The surface covered by the binder had a helix, a few strands and the loops beside them, with a mixture of aromatic, aliphatic and polar side chains. It belonged to Chromosome X open reading frame 65, from Boreoeutheria, and the sequence used may be one domain of that protein. The binder was a 78-residue minibinder.

Target sequence: MFIFIKHGDNQQFLVNTNCSVLLLLHYIRNKMKLSKKDTIDLCDEEGTMKFFFLLKTPGDYASKFLTVRNTYYVCRVVRGPPGTRLGNAYKAFVPLLKNPEPELIGALRTQCDELERSRIKMLKSQEAKKVVIIEPSAKASSKSSRRSHNQKSTRKGQFSKTRADVLSRKTKRR

Starting design: NSPEDEAEMLALIEESIEEAKEKAFDDEELAIVRAILSGEDGKFSPAAVAEGRRLYETIKEDVTENTTFAFRMEKAAQ

Predicted structure:
């Protein structure tokens, strides 16, 4: 299944989505000569992000999330300075287009602000639970002080059998 | 790496080009490409034929590149 990636100044290329999301993003980084350290995502022509950088199952088929013949834009996910408290903050979703339309820029900004707002809300919730657990745990067993909370559910990837048709035939002969 | 791996990769590329011809373009685009390949493109305007040739070359180039990349990455992960 194939999609178009549009970038730069009316440039585009065709990409096969019958592969993992991880492999798709690696290919796009390589094709567009981006740094391997760049966090990227795709959005549709209306600017609706796919949020692949948040996906707990990056081994899932890319075709699960993308529509054949559709056009997608590549967005760089900009974070805060590494090694600082803001290093995990979401600063911007930057479309890799020469002249993005104002409506696209606005849609990406809205989604980035909402994601950052949710991240801050999650941090405040964790701090509140940590304070509550520590204060009552001064009187309770210490095992309850080690609460870890995964913001995203870990999903068991149910890989489509179709994903294996093209690229993994050789591995099946074992 | 091996000659067998190379042959498998080339077969996957050819299969992927055929899939792309059918699934990446709409029915009108496909009709033009099919007419070009069969030598029956005279029923289309010269501009439509030129665009159809460009689309077909884009399919072959892009599909070859991304299929090669995906094959090599899958082999490296094994």

However plausible they seem, all structures and binding effects described here were computed, not measured. Each round made one mutation in the running best, beginning with the starting design, which could not be placed on the target with confidence.

Round 1 made F69I, in the binder's third helix. Against the running best, it likely lost on binding. The mutation exchanged an aromatic ring for a smaller, branched side chain, but neither design had a reliable placement, so contacts could not explain the loss. The starting design was kept.

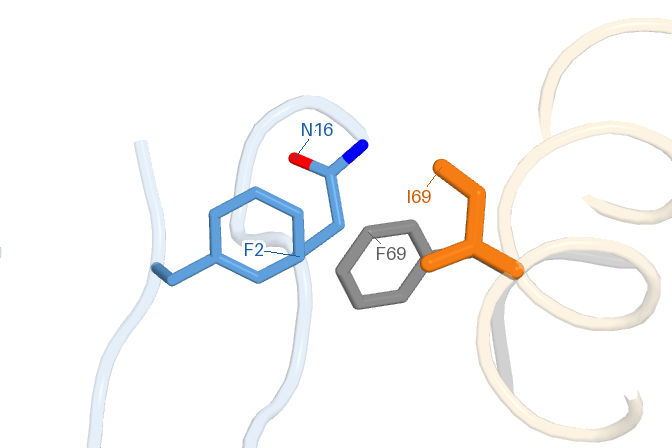
F69I near target F2 and N16, with the old binder laid onto the new pose; in all close-ups, the old side chain is gray, the new one orange and target residues blue. In every panel, a dashed line is a polar contact in that particular model; only those that persist from model to model count as bonds in the text.

Round 2 made A70I, one position along. It seemed from the prediction that this variant bound the target far more strongly than the running best. The binder now had a credible pose, with its I70 resting against target C19 and L23. Isoleucine probably covered a hydrophobic patch that alanine's methyl group was too small to reach. A70I was carried forward.

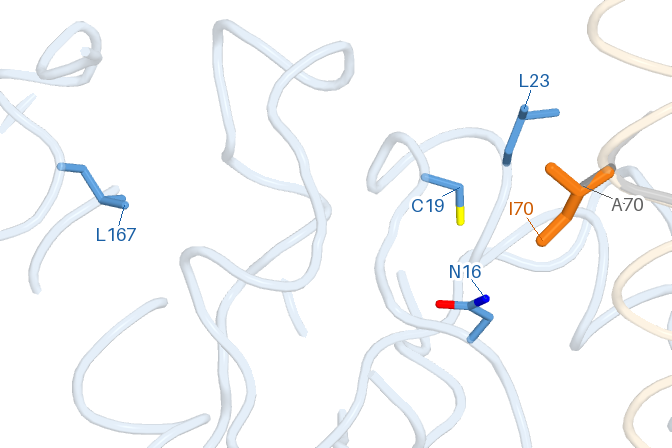
A70I with target N16, C19, L23 and L167.

For N66Q in round 3, the model indicated essentially unaltered binding. Binder N66, on the third helix, lay against target V15 and Y27 and hydrogen-bonded to the backbone of target N16. Glutamine, the same amide on a longer stem, preserved all this and also packed against N16. Elsewhere, binder A24 reached target L14, while binder E19 lost its hydrogen bond to target M1 and binder M73 left target L23. These changes may have cancelled out, and N66 stayed.

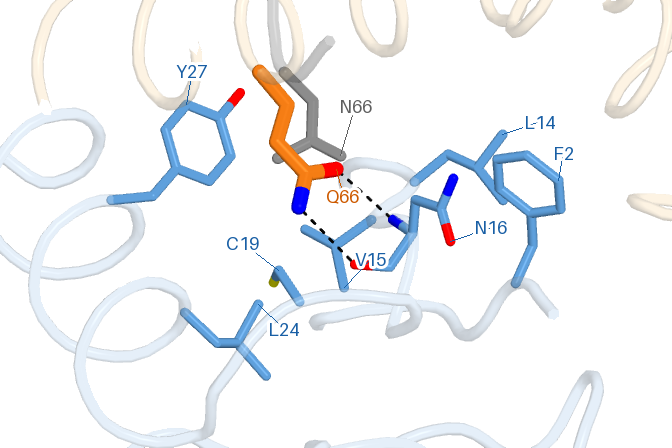
N66Q among target residues including V15, N16 and Y27.

When D62T was applied in round 4, binding was expected to weaken sharply. From the third helix, binder D62 had nestled against target F13 and L14 and hydrogen-bonded to the L14 backbone. With threonine, the binder could no longer be placed reliably. A neutral side chain branching close to the backbone presumably could not reproduce aspartate's fit along this strand. D62 was retained.

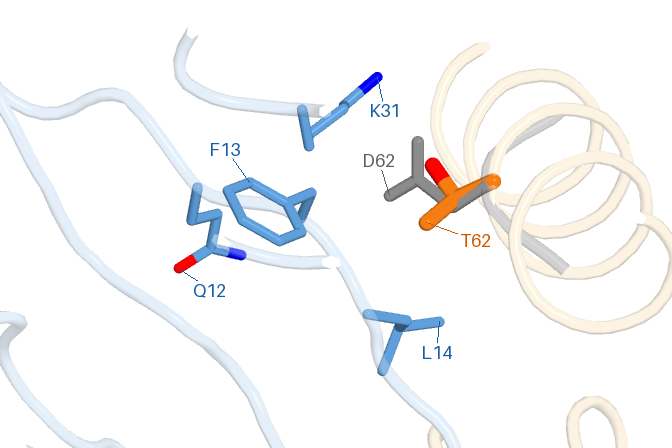
D62T, with the variant laid onto the earlier pose, beside target Q12, F13, L14 and K31.

Round 5 made K23D, in the first helix, and it likely won on binding against the running best. Binder K23 had offered only a backbone hydrogen bond to target R69. Aspartate kept that, hydrogen-bonded to the backbone of target F2, and sat against target F2 and V68. Binder A24 also settled onto target F4 and L14. The shorter side chain may have let the helix lie closer while satisfying a polar backbone group. K23D joined A70I in the running best.

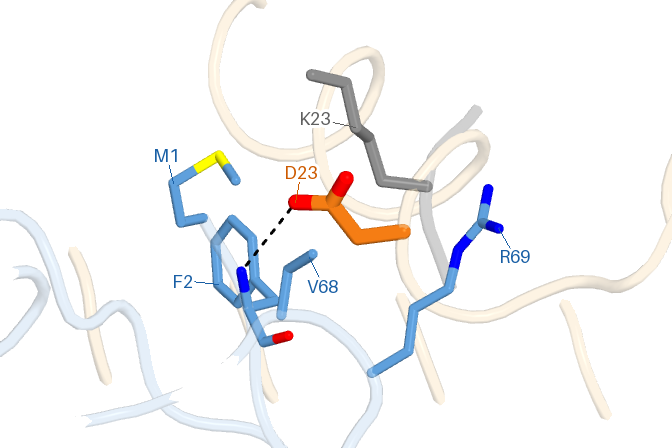
K23D beside target M1, F2, V68 and R69, with the old binder overlaid on the new pose.

The E65D variant of round 6 seemed, as modelled, to bind far less strongly than the running best. Binder E65, on the third helix, had leaned on target Y27 and K31 and formed a salt bridge with that lysine. Aspartate held no lasting contact, and the pose shifted. Since the charge was unchanged, the missing methylene probably left the carboxylate short of its partner. E65 stayed.

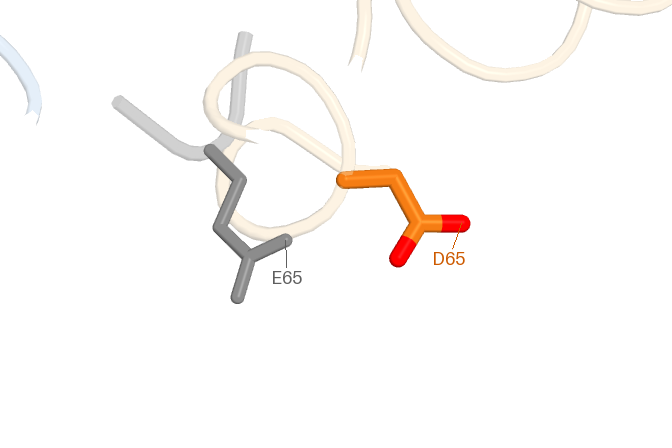
E65D, with the old binder laid onto the new pose and no target residue close enough to draw.

For I59W in round 7, the model indicated impaired binding. Binder I59, on the third helix, had touched target L14 alone. Tryptophan spread across target F4, Q12, F13 and L14, but the binder moved. Accommodating the large ring may have disturbed the fit elsewhere, so touching more of the target need not help. The mutation was dropped.

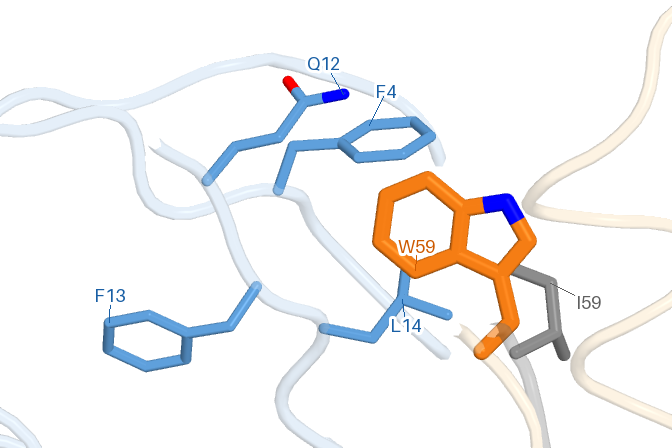
I59W with target F4, Q12, F13 and L14.

When round 8 applied F25L, in the loop after the first helix, binding was expected to strengthen. Phenylalanine and leucine both only grazed target R69, so the contacts did not explain the gain. One possibility was that leucine suited the loop's shape better while remaining hydrophobic. F25L was carried forward with A70I and K23D.

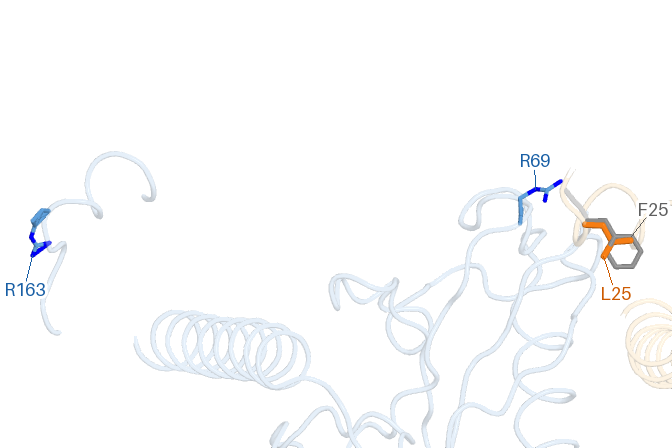
F25L with target R69 and R163.

Round 9 made L25D, which likely lost heavily on binding against the running best. Despite its negative charge, aspartate merely brushed the positive target R69, as leucine had. Next door, binder A24 came away from target F4 and L14, suggesting that the mutation had rearranged the junction of helix and loop. Leucine was kept.

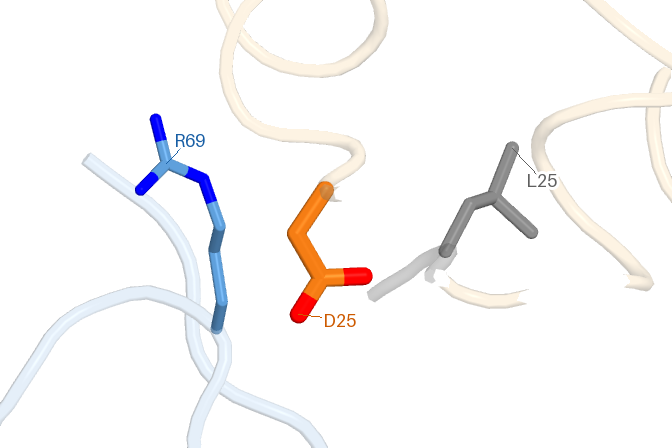
L25D near target R69, with the old binder superimposed on the new pose.

In round 10, the F69A variant appeared in the prediction to bind about as strongly as the running best. Binder F69 had stretched across L23, H26, Y27 and N30 of the target helix. Alanine reached only Y27, and the pose shifted. Either the ring contributed less than its broad footprint suggested, or the new pose compensated. The mutation was not adopted.

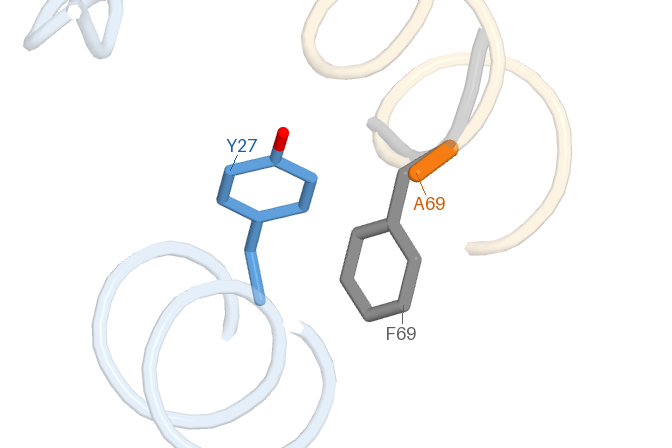
F69A near target Y27, with the old binder laid onto the new pose.

For L25Q in round 11, the model gave severely impaired binding. Where leucine had skimmed target R69, glutamine skimmed target F4, and binder D62 lost its packing against target L14. Glutamine is neutral, so charge alone could not account for the losses at this position. Removal of a hydrophobic side chain was the likelier common cause. L25 remained.

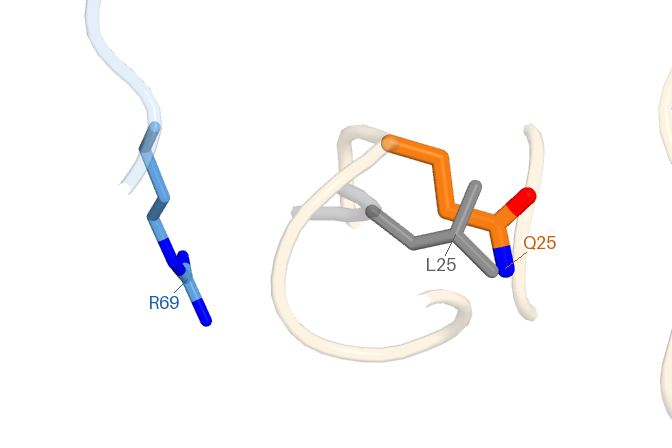
L25Q with target R69.

When E22K was applied to the first helix in round 12, binding was expected to persist almost unchanged. Both residues hydrogen-bonded to target R69 through the binder's backbone. That bond did not use the side chain, which probably explained why even a charge reversal mattered so little. E22 stayed.

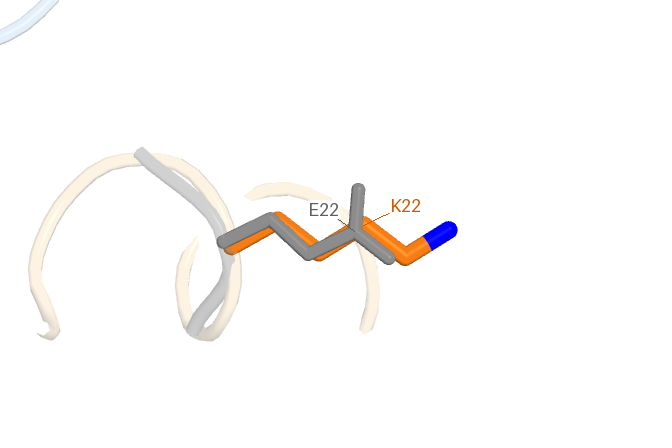
E22K, with no target residue near enough to be drawn.

Round 13 made I70L, which likely tied with the running best on binding. Leucine kept isoleucine's contact with target C19 but not with target L23. The pose shifted, and binder F69 also left target L23. Together with the earlier alanine, this suggested that hydrophobic bulk mattered more here than exact branching. I70 was retained.

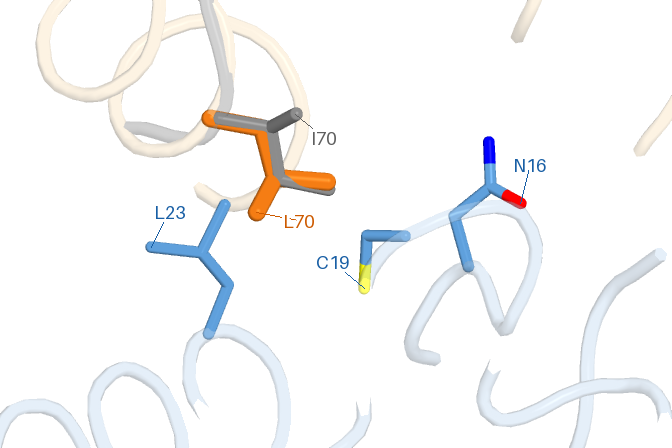
I70L with target N16, C19 and L23.

The E22Y variant of round 14 seemed, by computation, to bind about as strongly as the running best. Tyrosine kept the backbone hydrogen bond to target R69, and its ring added no contact. Acidic, basic and aromatic residues had now fared alike, consistent with a position that worked through its main chain. The running best was unchanged.

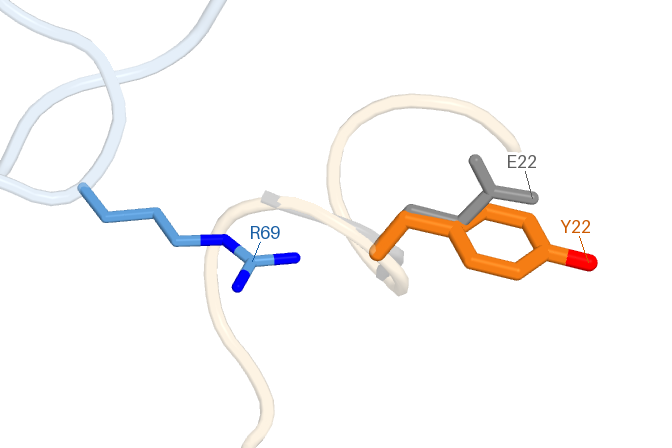
E22Y with target R69.

For F69Y in round 15, the model reported binding much as before. Tyrosine covered target L23, H26, Y27 and N30 just as phenylalanine had. Its extra hydroxyl apparently found room but no useful partner, in keeping with the tolerance seen for alanine. F69 was kept.

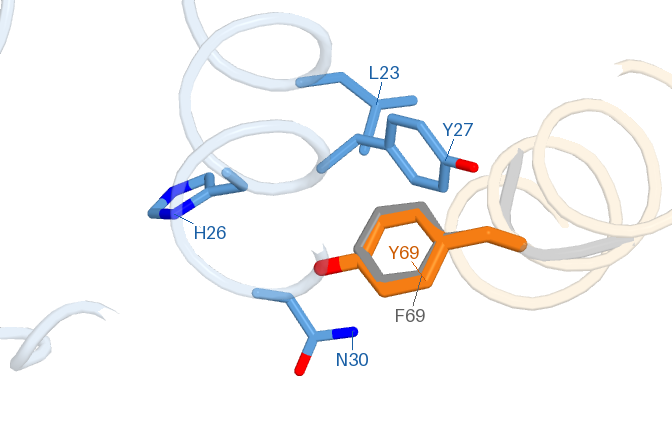
F69Y with target L23, H26, Y27 and N30.

When round 16 applied L25E, binding was expected to weaken greatly. Leucine's faint touch on target R69 gave way to no stable contact. Binder E19 and D23 gained packing against target M1, and binder D26 formed a salt bridge with target R69, but binder A24 again left target F4 and L14. The new contacts apparently could not make up for a polar residue in this loop position. Leucine stayed.

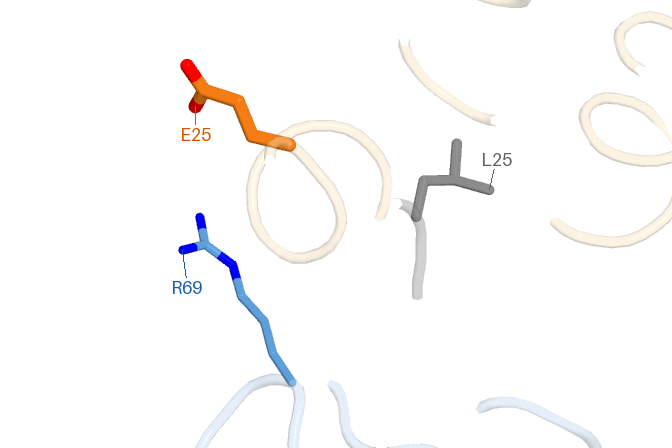
L25E near target R69, with the old binder overlaid on the new pose.

Round 17 made S16F, in the first helix, and it likely tied on binding with the running best. Serine and phenylalanine both lay against target F2, while binder F69 lost touch with target L23. Neighbouring aromatic rings can pack well, but any benefit here was presumably small or offset. The mutation was set aside.

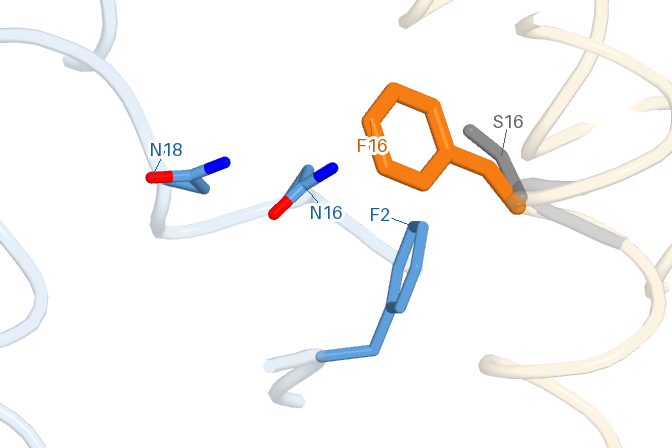
S16F with target F2, N16 and N18.

In round 18, the D23F variant seemed in the model to bind less strongly than the running best. Phenylalanine packed against target M1, V68 and R69, but gave up aspartate's packing on target F2 and its hydrogen bonds to F2 and R69. Binder D62 also lost its packing against target L14. Like lysine, phenylalanine made no bond to the F2 backbone, which may have been aspartate's advantage over both. D23 was retained.

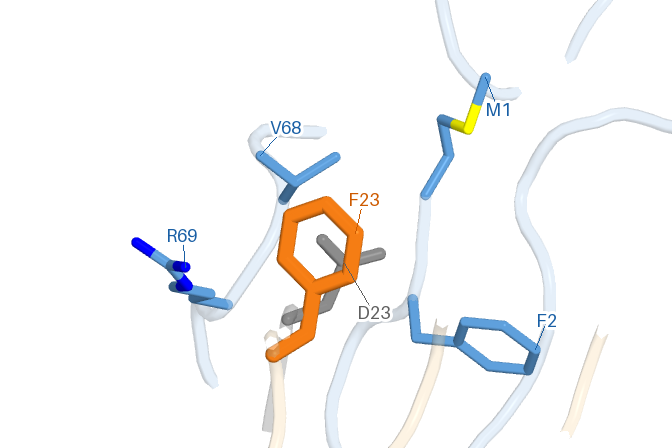
D23F with target M1, F2, V68 and R69.

The best design overall was the one from round 8, carrying A70I, K23D and F25L. It was predicted to bind far better than the start, with a confidently modelled interface.

Final design: NSPEDEAEMLALIEESIEEAKEDALDDEELAIVRAILSGEDGKFSPAAVAEGRRLYETIKEDVTENTTFIFRMEKAAQ

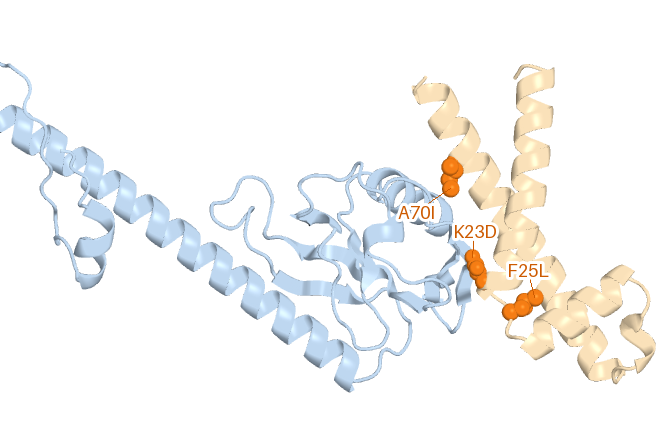
The whole final complex, with the target pale blue, the binder pale orange and the side chains that differ from the start as orange spheres.

The predictions favored a binder that met this target with its first and third helices. On the third, they favored a sizeable aliphatic residue at 70, isoleucine or leucine, by target C19, and glutamate at 65, long enough to reach target K31. They also preferred aspartate at 62 and isoleucine at 59, both against the strand bearing target L14, while either amide served at 66 to bond with the backbone of target N16. On the first helix, they favored aspartate at 23, bonded to the backbone of target F2, followed by leucine at loop position 25, although that residue hardly met the target.

Binder positions 16 and 22 tolerated the mutations tried. Position 69 accepted alanine or tyrosine, though isoleucine had fared worse in the uncertainly placed starting design. The predictions disfavored alanine at 70, a shortened acid at 65, threonine at 62, a bulky tryptophan at 59, lysine or phenylalanine at 23, and an acidic or amide side chain at 25.